Engineer: The target is the crossover junction endodeoxyribonuclease RuvC from Candidatus Roizmanbacteria.

Target sequence: MKILAFDPGLARTGFAIFDTRGNSYTLQNYGCLFTDKSLCIEDRISSLLEQTKKLVQLHKPEAMIIEKIFFNINKKTVISVAQAQGALLAIAGQYKLKVHFLTPLQIKQTLTGYGRSDKKNVQKMVGLLLKMTKMPEPDDVVDAIACGLAYCSIKKFEI

Starting minibinder: MSPFDKAQAALEAKGYKLKERTDDYLQLEKPEKTLKGSPGVRVYEFLMKNGRAILIMEYVRRLNQ

Folding the sequences together gives this model.
Amino acid sequence: MKILAFDPGLARTGFAIFDTRGNSYTLQNYGCLFTDKSLCIEDRISSLLEQTKKLVQLHKPEAMIIEKIFFNINKKTVISVAQAQGALLAIAGQYKLKVHFLTPLQIKQTLTGYGRSDKKNVQKMVGLLLKMTKMPEPDDVVDAIACGLAYCSIKKFEI
Amino acid sequence: MSPFDKAQAALEAKGYKLKERTDDYLQLEKPEKTLKGSPGVRVYEFLMKNGRAILIMEYVRRLNQ
């Protein structure tokens, strides 16, 4: 089955698509969605919604996995991230996708065994687990891959 | 000179090939192995908005053929 993982952000939203089967998973597609900073907020949200819709229509995932961000980040950033998340969730609702939220703590704990790991350590673990020779850019892409990878690891232990 | 002409020329200089172009949409791609070494392509997608070429997506797609 396919899952679609996101690291939401209004200017940049990282995404990754995994195909999962039993105890194995394959990273199929990964990249970034962009919105033009010169546009008004409603047009940026609409653009992100349309881009997300295209991803869902093309790949037909069964689940959407979203990294949830806590308010201990810059308050300005939290609002724009919540707005981006809203666009993603609207598409999940329209297409009847299962939605799973992962916190930064859950992702860190799953991938490194230590929930207080910094973001650089999480990115290093993604590279090691996927045997990457180079890291993708921007960082939003790696964060989305980390989110999807963490979900695949958690799901693997469900009965 | 269309904003798409400028964006297309810049990517073609980097080895990208045109995949689709309309008045409102531009897509170019270039072969690139995925992070795990499988065959893939890197893709850039643009929309025309307010007389500007707006980057909307950049991604790597695994080739499943």

Every structure and binding outcome here is predicted, and none is measured.

The first round changes binder lysine 33 to arginine, arginine 52 to tyrosine and arginine 61 to tyrosine. Arg52 forms a salt bridge with target Asp36 and a hydrogen bond with Ser38; the others only graze the target. What happens?

Analyst: Predicted affinity falls sharply, with no reliable pose. Losing the salt bridge is a plausible cause, though the edits can't be separated.

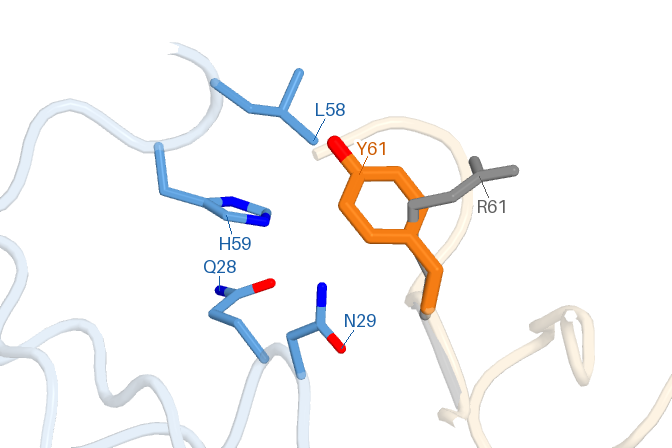
Arginine 61 to tyrosine, overlaid on the earlier pose near target Gln28 and Asn29, with the old side chain gray, the new orange and the target blue. In every panel, a dashed line is a polar contact in that particular model; a bond that most other predictions lack is treated as absent in the text.

Engineer: What about arginine 61 to glutamate with arginine 62 to alanine? Arg61 brushes target Gln28 and Asn29; Arg62 lies against Thr26 and Gln28.

Analyst: Expected affinity hardly moves. Glu61 meets target Asn29, and Ala62 keeps a backbone hydrogen bond to Gln28, which may matter more than the side chain.

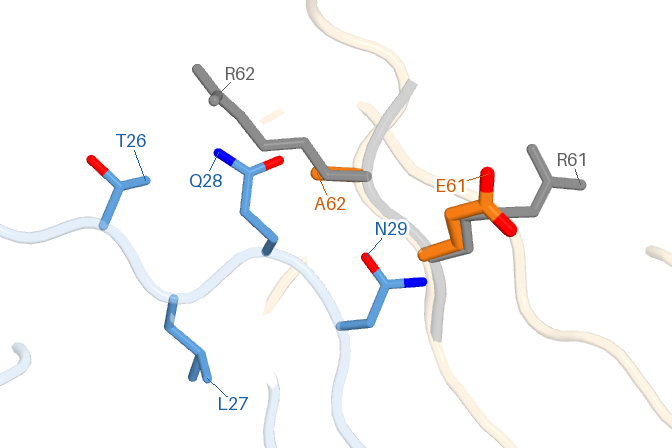
Arginine 61 to glutamate and arginine 62 to alanine, beside target Thr26 through Asn29.

Engineer: Next are lysine 49 to leucine, arginine 52 to tyrosine and glutamate 58 to phenylalanine. Lys49 touches target Leu39 and pairs with Asp43, Arg52 pairs with Asp36, and Glu58 bonds backbone to backbone with Cys32.

Analyst: These are expected to reduce affinity greatly, and no dependable complex emerges. Removing two salt bridges could explain it.

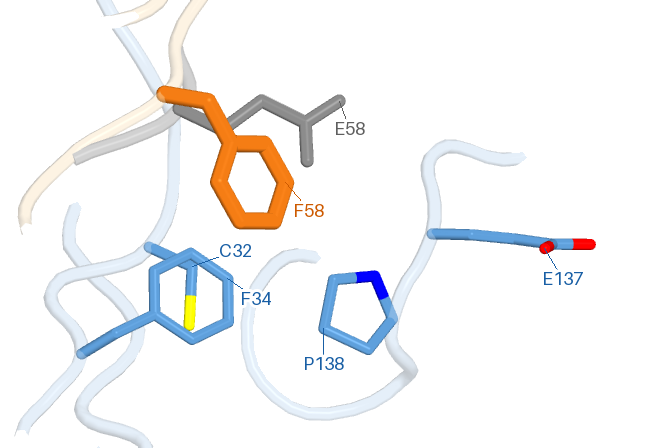
Glutamate 58 to phenylalanine, overlaid on the earlier pose near target Cys32 and Phe34.

Engineer: And isoleucine 54 to leucine? Ile54 rests against target Asp36.

Analyst: That is expected to enhance affinity, and it becomes the working design. Leu54 also reaches target Leu39, probably because branching farther from the backbone suits that hydrophobic contact.

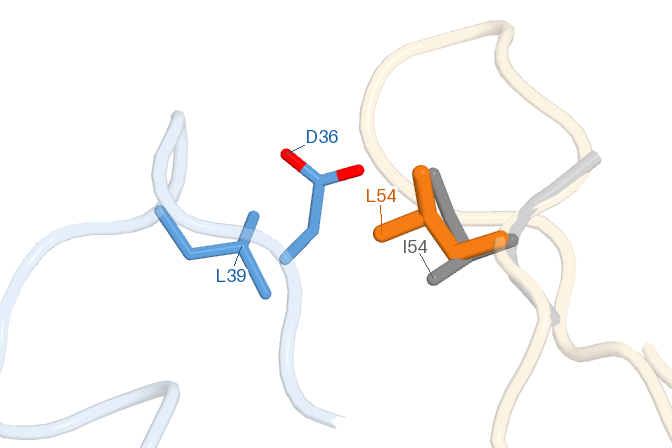
Isoleucine 54 to leucine, beside target Asp36 and Leu39.

Engineer: Then leucine 54 to alanine, where it contacts target Asp36 and Leu39?

Analyst: A large loss of affinity is predicted, with no credible pose. A methyl group is probably too short to cover that patch.

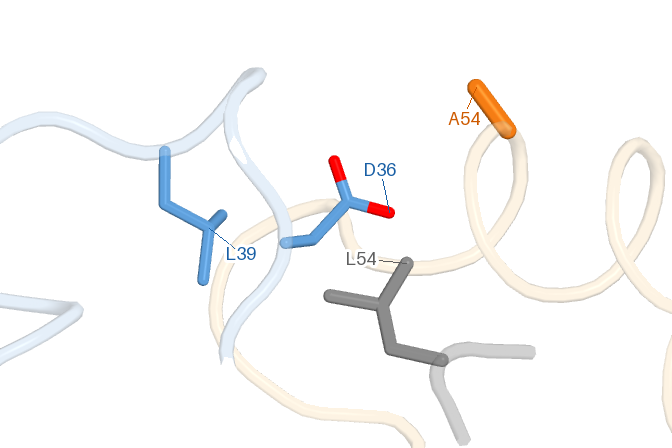
Leucine 54 to alanine, overlaid on the earlier pose near target Asp36 and Leu39.

Engineer: Now leucine 35 to tyrosine. This loop residue touches target Tyr30, Met132, Lys134 and Pro136, with backbone hydrogen bonds to Tyr30 and Thr133.

Analyst: Expected affinity rises, so the edit carries forward. Tyr35 sits against target Thr26, Leu27, Leu130 and Met132, and hydrogen-bonds to Leu27's backbone. A broad ring seems to suit this largely hydrophobic surface.

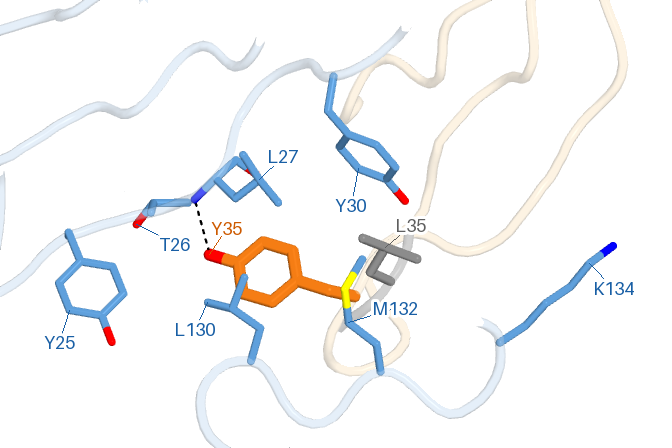
Leucine 35 to tyrosine, among target Leu27, Tyr30, Leu130 and Met132.

Engineer: How about tyrosine 35 to methionine with tyrosine 59 to isoleucine? Tyr35 has those contacts, and Tyr59 leans on target Phe15.

Analyst: The pair is expected to reduce affinity steeply, leaving the pose uncertain. Either lost ring could be responsible.

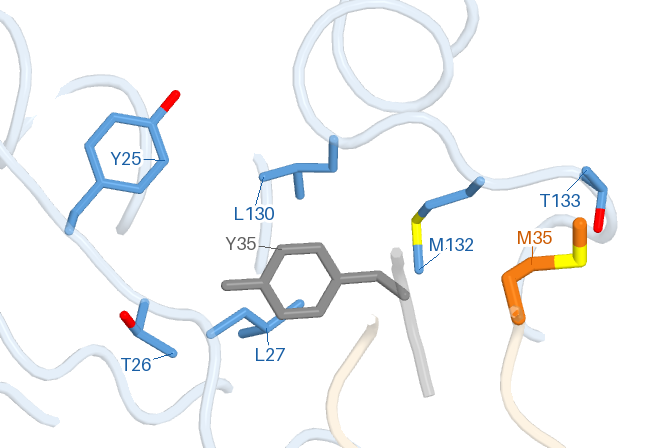
Tyrosine 35 to methionine, overlaid on the earlier pose near target Leu27, Leu130 and Met132.

Engineer: Threonine 34 to alanine? Thr34 skims target Tyr30.

Analyst: Affinity is predicted to hold steady. Ala34 is just as peripheral, although binder Tyr35 loses touch with target Met132. The working design keeps threonine.

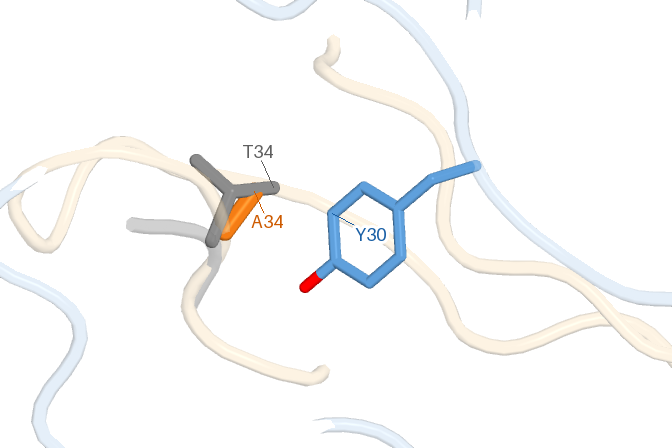
Threonine 34 to alanine, beside target Tyr30.

Engineer: Take tyrosine 35 to leucine with arginine 61 to lysine. Tyr35 covers target Thr26, Leu27, Leu130 and Met132, while Arg61 grazes Gln28 and Asn29.

Analyst: This is expected to reduce affinity. Leu35 returns to target Tyr30, Met132 and Pro136, and Lys61 remains marginal. Undoing the earlier aromatic edit is the likelier cause.

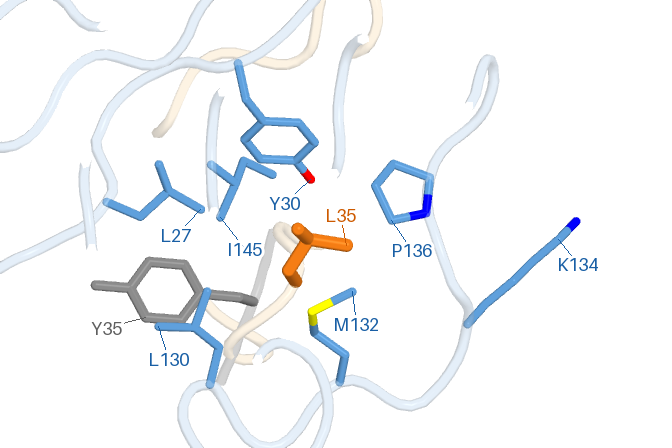
Tyrosine 35 to leucine, among target Leu27, Tyr30, Met132 and Pro136.

Engineer: Lysine 36 to leucine? Lys36 lightly touches target Leu130 and Lys131.

Analyst: Expected affinity is about the same, and the edit isn't kept. Leu36 settles against target Lys131 while binder Tyr35 loses target Thr26, perhaps an even trade.

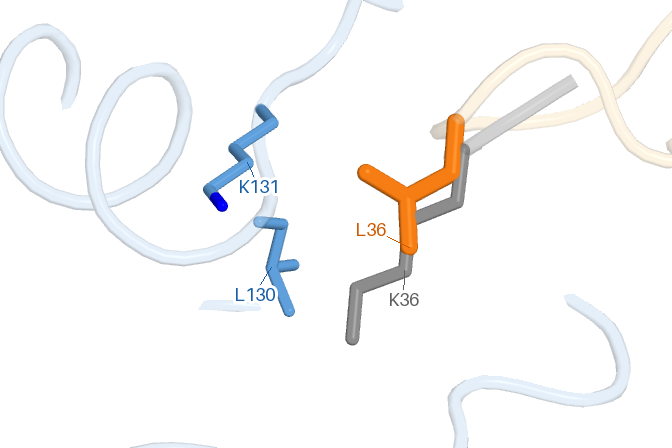
Lysine 36 to leucine, beside target Leu130 and Lys131.

Engineer: What about threonine 34 to alanine with tyrosine 35 to phenylalanine? Thr34 skims target Tyr30, and Tyr35 has its packing and its hydrogen bond to Leu27.

Analyst: Together they are expected to enhance affinity, and both join the working design. Phe35 nestles against target Leu27 and Tyr30. The backbones of binder Lys33 and Ala34 bond to target Thr133, and binder Glu32 pairs with target Lys134, though binder Arg42 also nears that positive charge. Alanine alone was neutral, so dropping the hydroxyl may let the loop reseat, possibly with alanine's help.

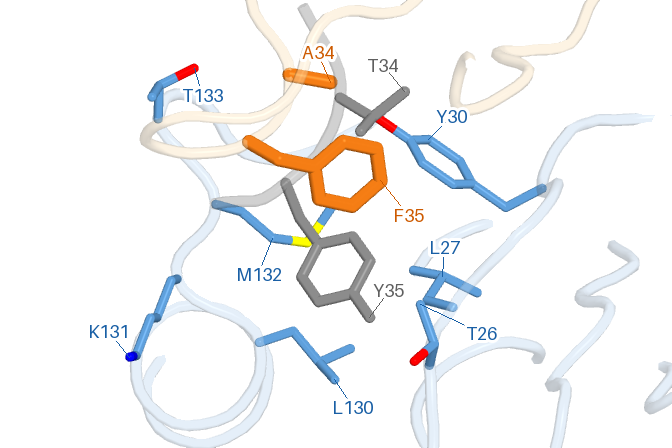
Threonine 34 to alanine and tyrosine 35 to phenylalanine, near target Leu27, Tyr30 and Thr133.

Engineer: Next come lysine 33 to valine, phenylalanine 35 to methionine and leucine 55 to glutamate. Lys33 bonds to target Thr133, Phe35 touches Leu27 and Tyr30, and Leu55 touches Phe34.

Analyst: Predicted affinity plunges, and the binder has no clear placement. Losing the ring or putting a charge against target Phe34 might each contribute.

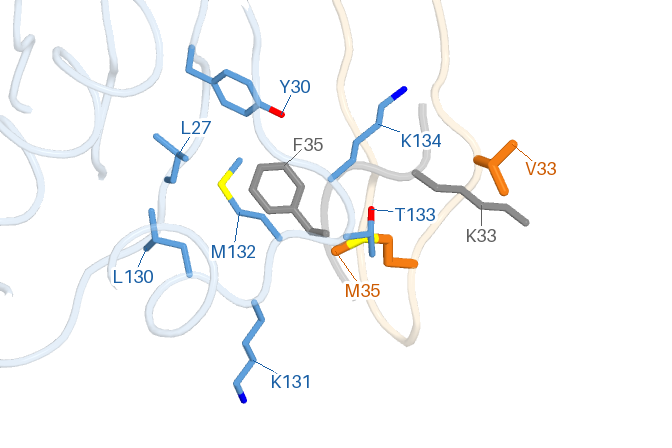
Lysine 33 to valine and phenylalanine 35 to methionine, overlaid on the earlier pose near target Leu27, Tyr30 and Thr133.

Engineer: Alanine 34 to leucine with arginine 52 to asparagine? Ala34 bonds through its backbone to target Thr133; Arg52 engages Asp36 and Ser38.

Analyst: Much weaker binding is expected, without a trustworthy pose. Leucine might crowd the loop, but Arg52 is again a suspect.

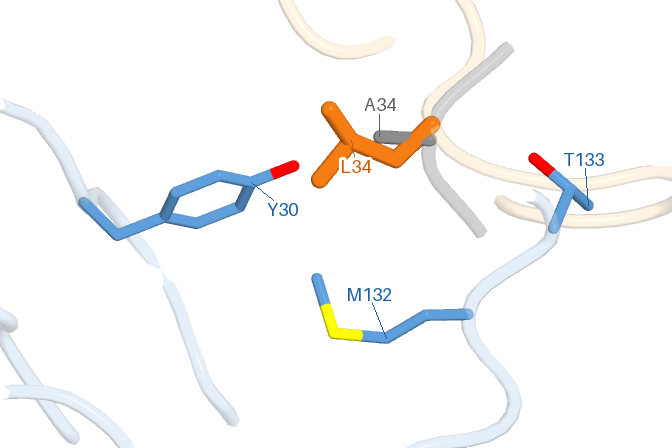
Alanine 34 to leucine, overlaid on the earlier pose near target Tyr30, Met132 and Thr133.

Engineer: Consider lysine 36 to glutamate, glycine 37 to aspartate and tyrosine 44 to leucine. Lys36 shares a backbone hydrogen bond with target Lys131; the others make no lasting contact.

Analyst: The trio is expected to enhance affinity and carries forward. Glu36 keeps that bond and adds packing against target Lys131, Asp37 grazes it, and Leu44 stays off the interface. Binder Met57 also gains target Phe15. Negative charge near a lysine may help, but no new salt bridge appears and no edit can be singled out.

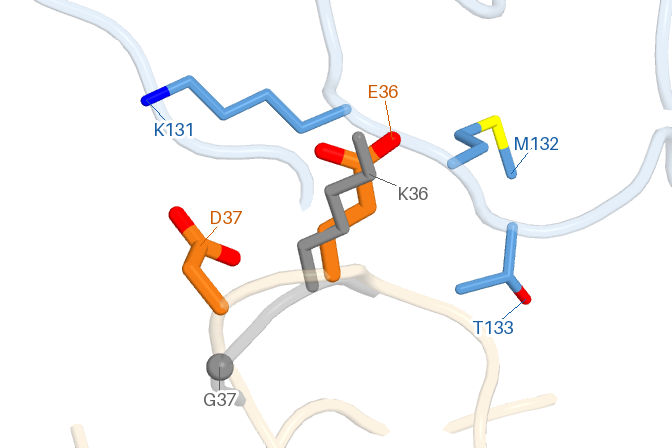
Lysine 36 to glutamate and glycine 37 to aspartate, near target Lys131, Met132 and Thr133.

Engineer: Phenylalanine 35 to valine with methionine 57 to lysine? Phe35 touches target Leu27 and Tyr30; Met57 sits among Phe15, Leu33, Gln51 and Leu55.

Analyst: Expected affinity drops a long way, with no convincing pose. Valine may be too small, and lysine would bring charge into a mostly nonpolar site.

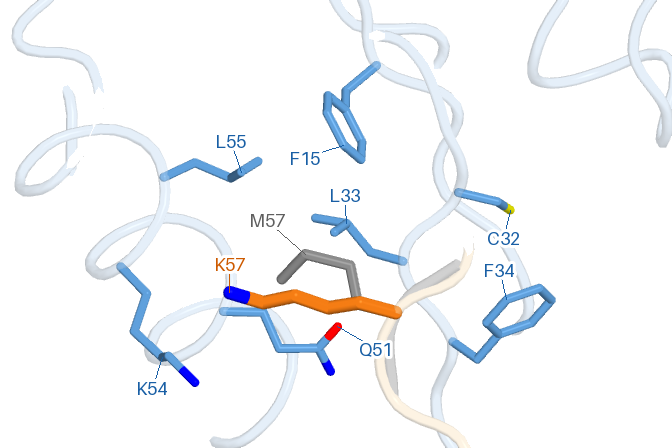
Methionine 57 to lysine, overlaid on the earlier pose near target Phe15, Leu33, Gln51 and Leu55.

Engineer: And arginine 52 to asparagine alone, at the contact with target Asp36 and Ser38?

Analyst: By itself it is expected to reduce affinity drastically, leaving no reliable complex. Short, neutral asparagine cannot form the salt bridge, whose loss probably figures in every round that replaces Arg52.

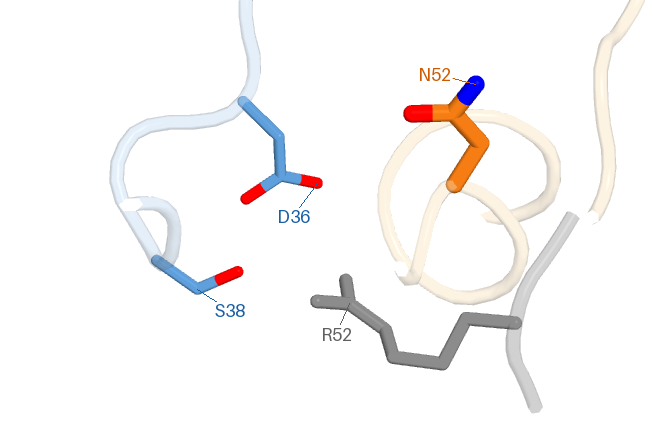
Arginine 52 to asparagine, overlaid on the earlier pose near target Asp36 and Ser38.

Engineer: What about isoleucine 56 to valine, glutamate 58 to valine and valine 60 to alanine? Their backbones pair with target Phe34, Cys32 and Tyr30, respectively. Ile56 also touches Gln51, and Val60 rests on Tyr30.

Analyst: Predicted affinity is far lower, and the pose is unresolved. Backbone bonds could survive in principle, so thinner packing may be responsible, but the contacts don't settle it.

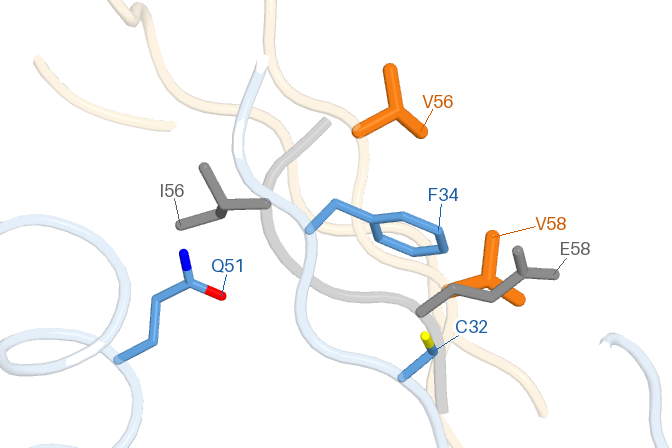
Isoleucine 56 to valine and glutamate 58 to valine, overlaid on the earlier pose near target Cys32, Phe34 and Gln51.

Engineer: Which design is best overall?

Analyst: The working design with Ala34, Phe35, Glu36, Asp37, Leu44 and Leu54, whose expected affinity is far above the start's.

Final sequence: MSPFDKAQAALEAKGYKLKERTDDYLQLEKPEKAFEDSPGVRVLEFLMKNGRALLIMEYVRRLNQ

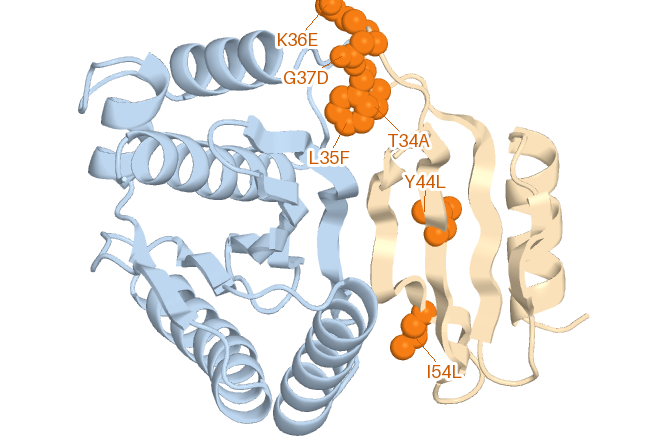
The final complex, with the target pale blue, the binder pale orange and side chains that differ from the start as orange spheres.

Engineer: What does this target want from a binder?

Analyst: The predictions favor a strand whose positions 56, 58, 60 and 62 pair through the backbone with target Phe34, Cys32, Tyr30 and Gln28. They favor binder Arg52 facing target Asp36 and Ser38, and leucine at 54 reaching target Leu39. In the binder's loop, they favor an aromatic ring at 35 against target Leu27, best as phenylalanine beside Ala34, and perhaps acidic residues near target Lys131. Binder positions 61 and 62 appear tolerant.

They argue against replacing Arg52 or shrinking Leu54. More tentatively, since those edits came in groups, avoid charges at 55 and 57, losing the rings at 35 and 59, and trimming the side chains along the paired strand.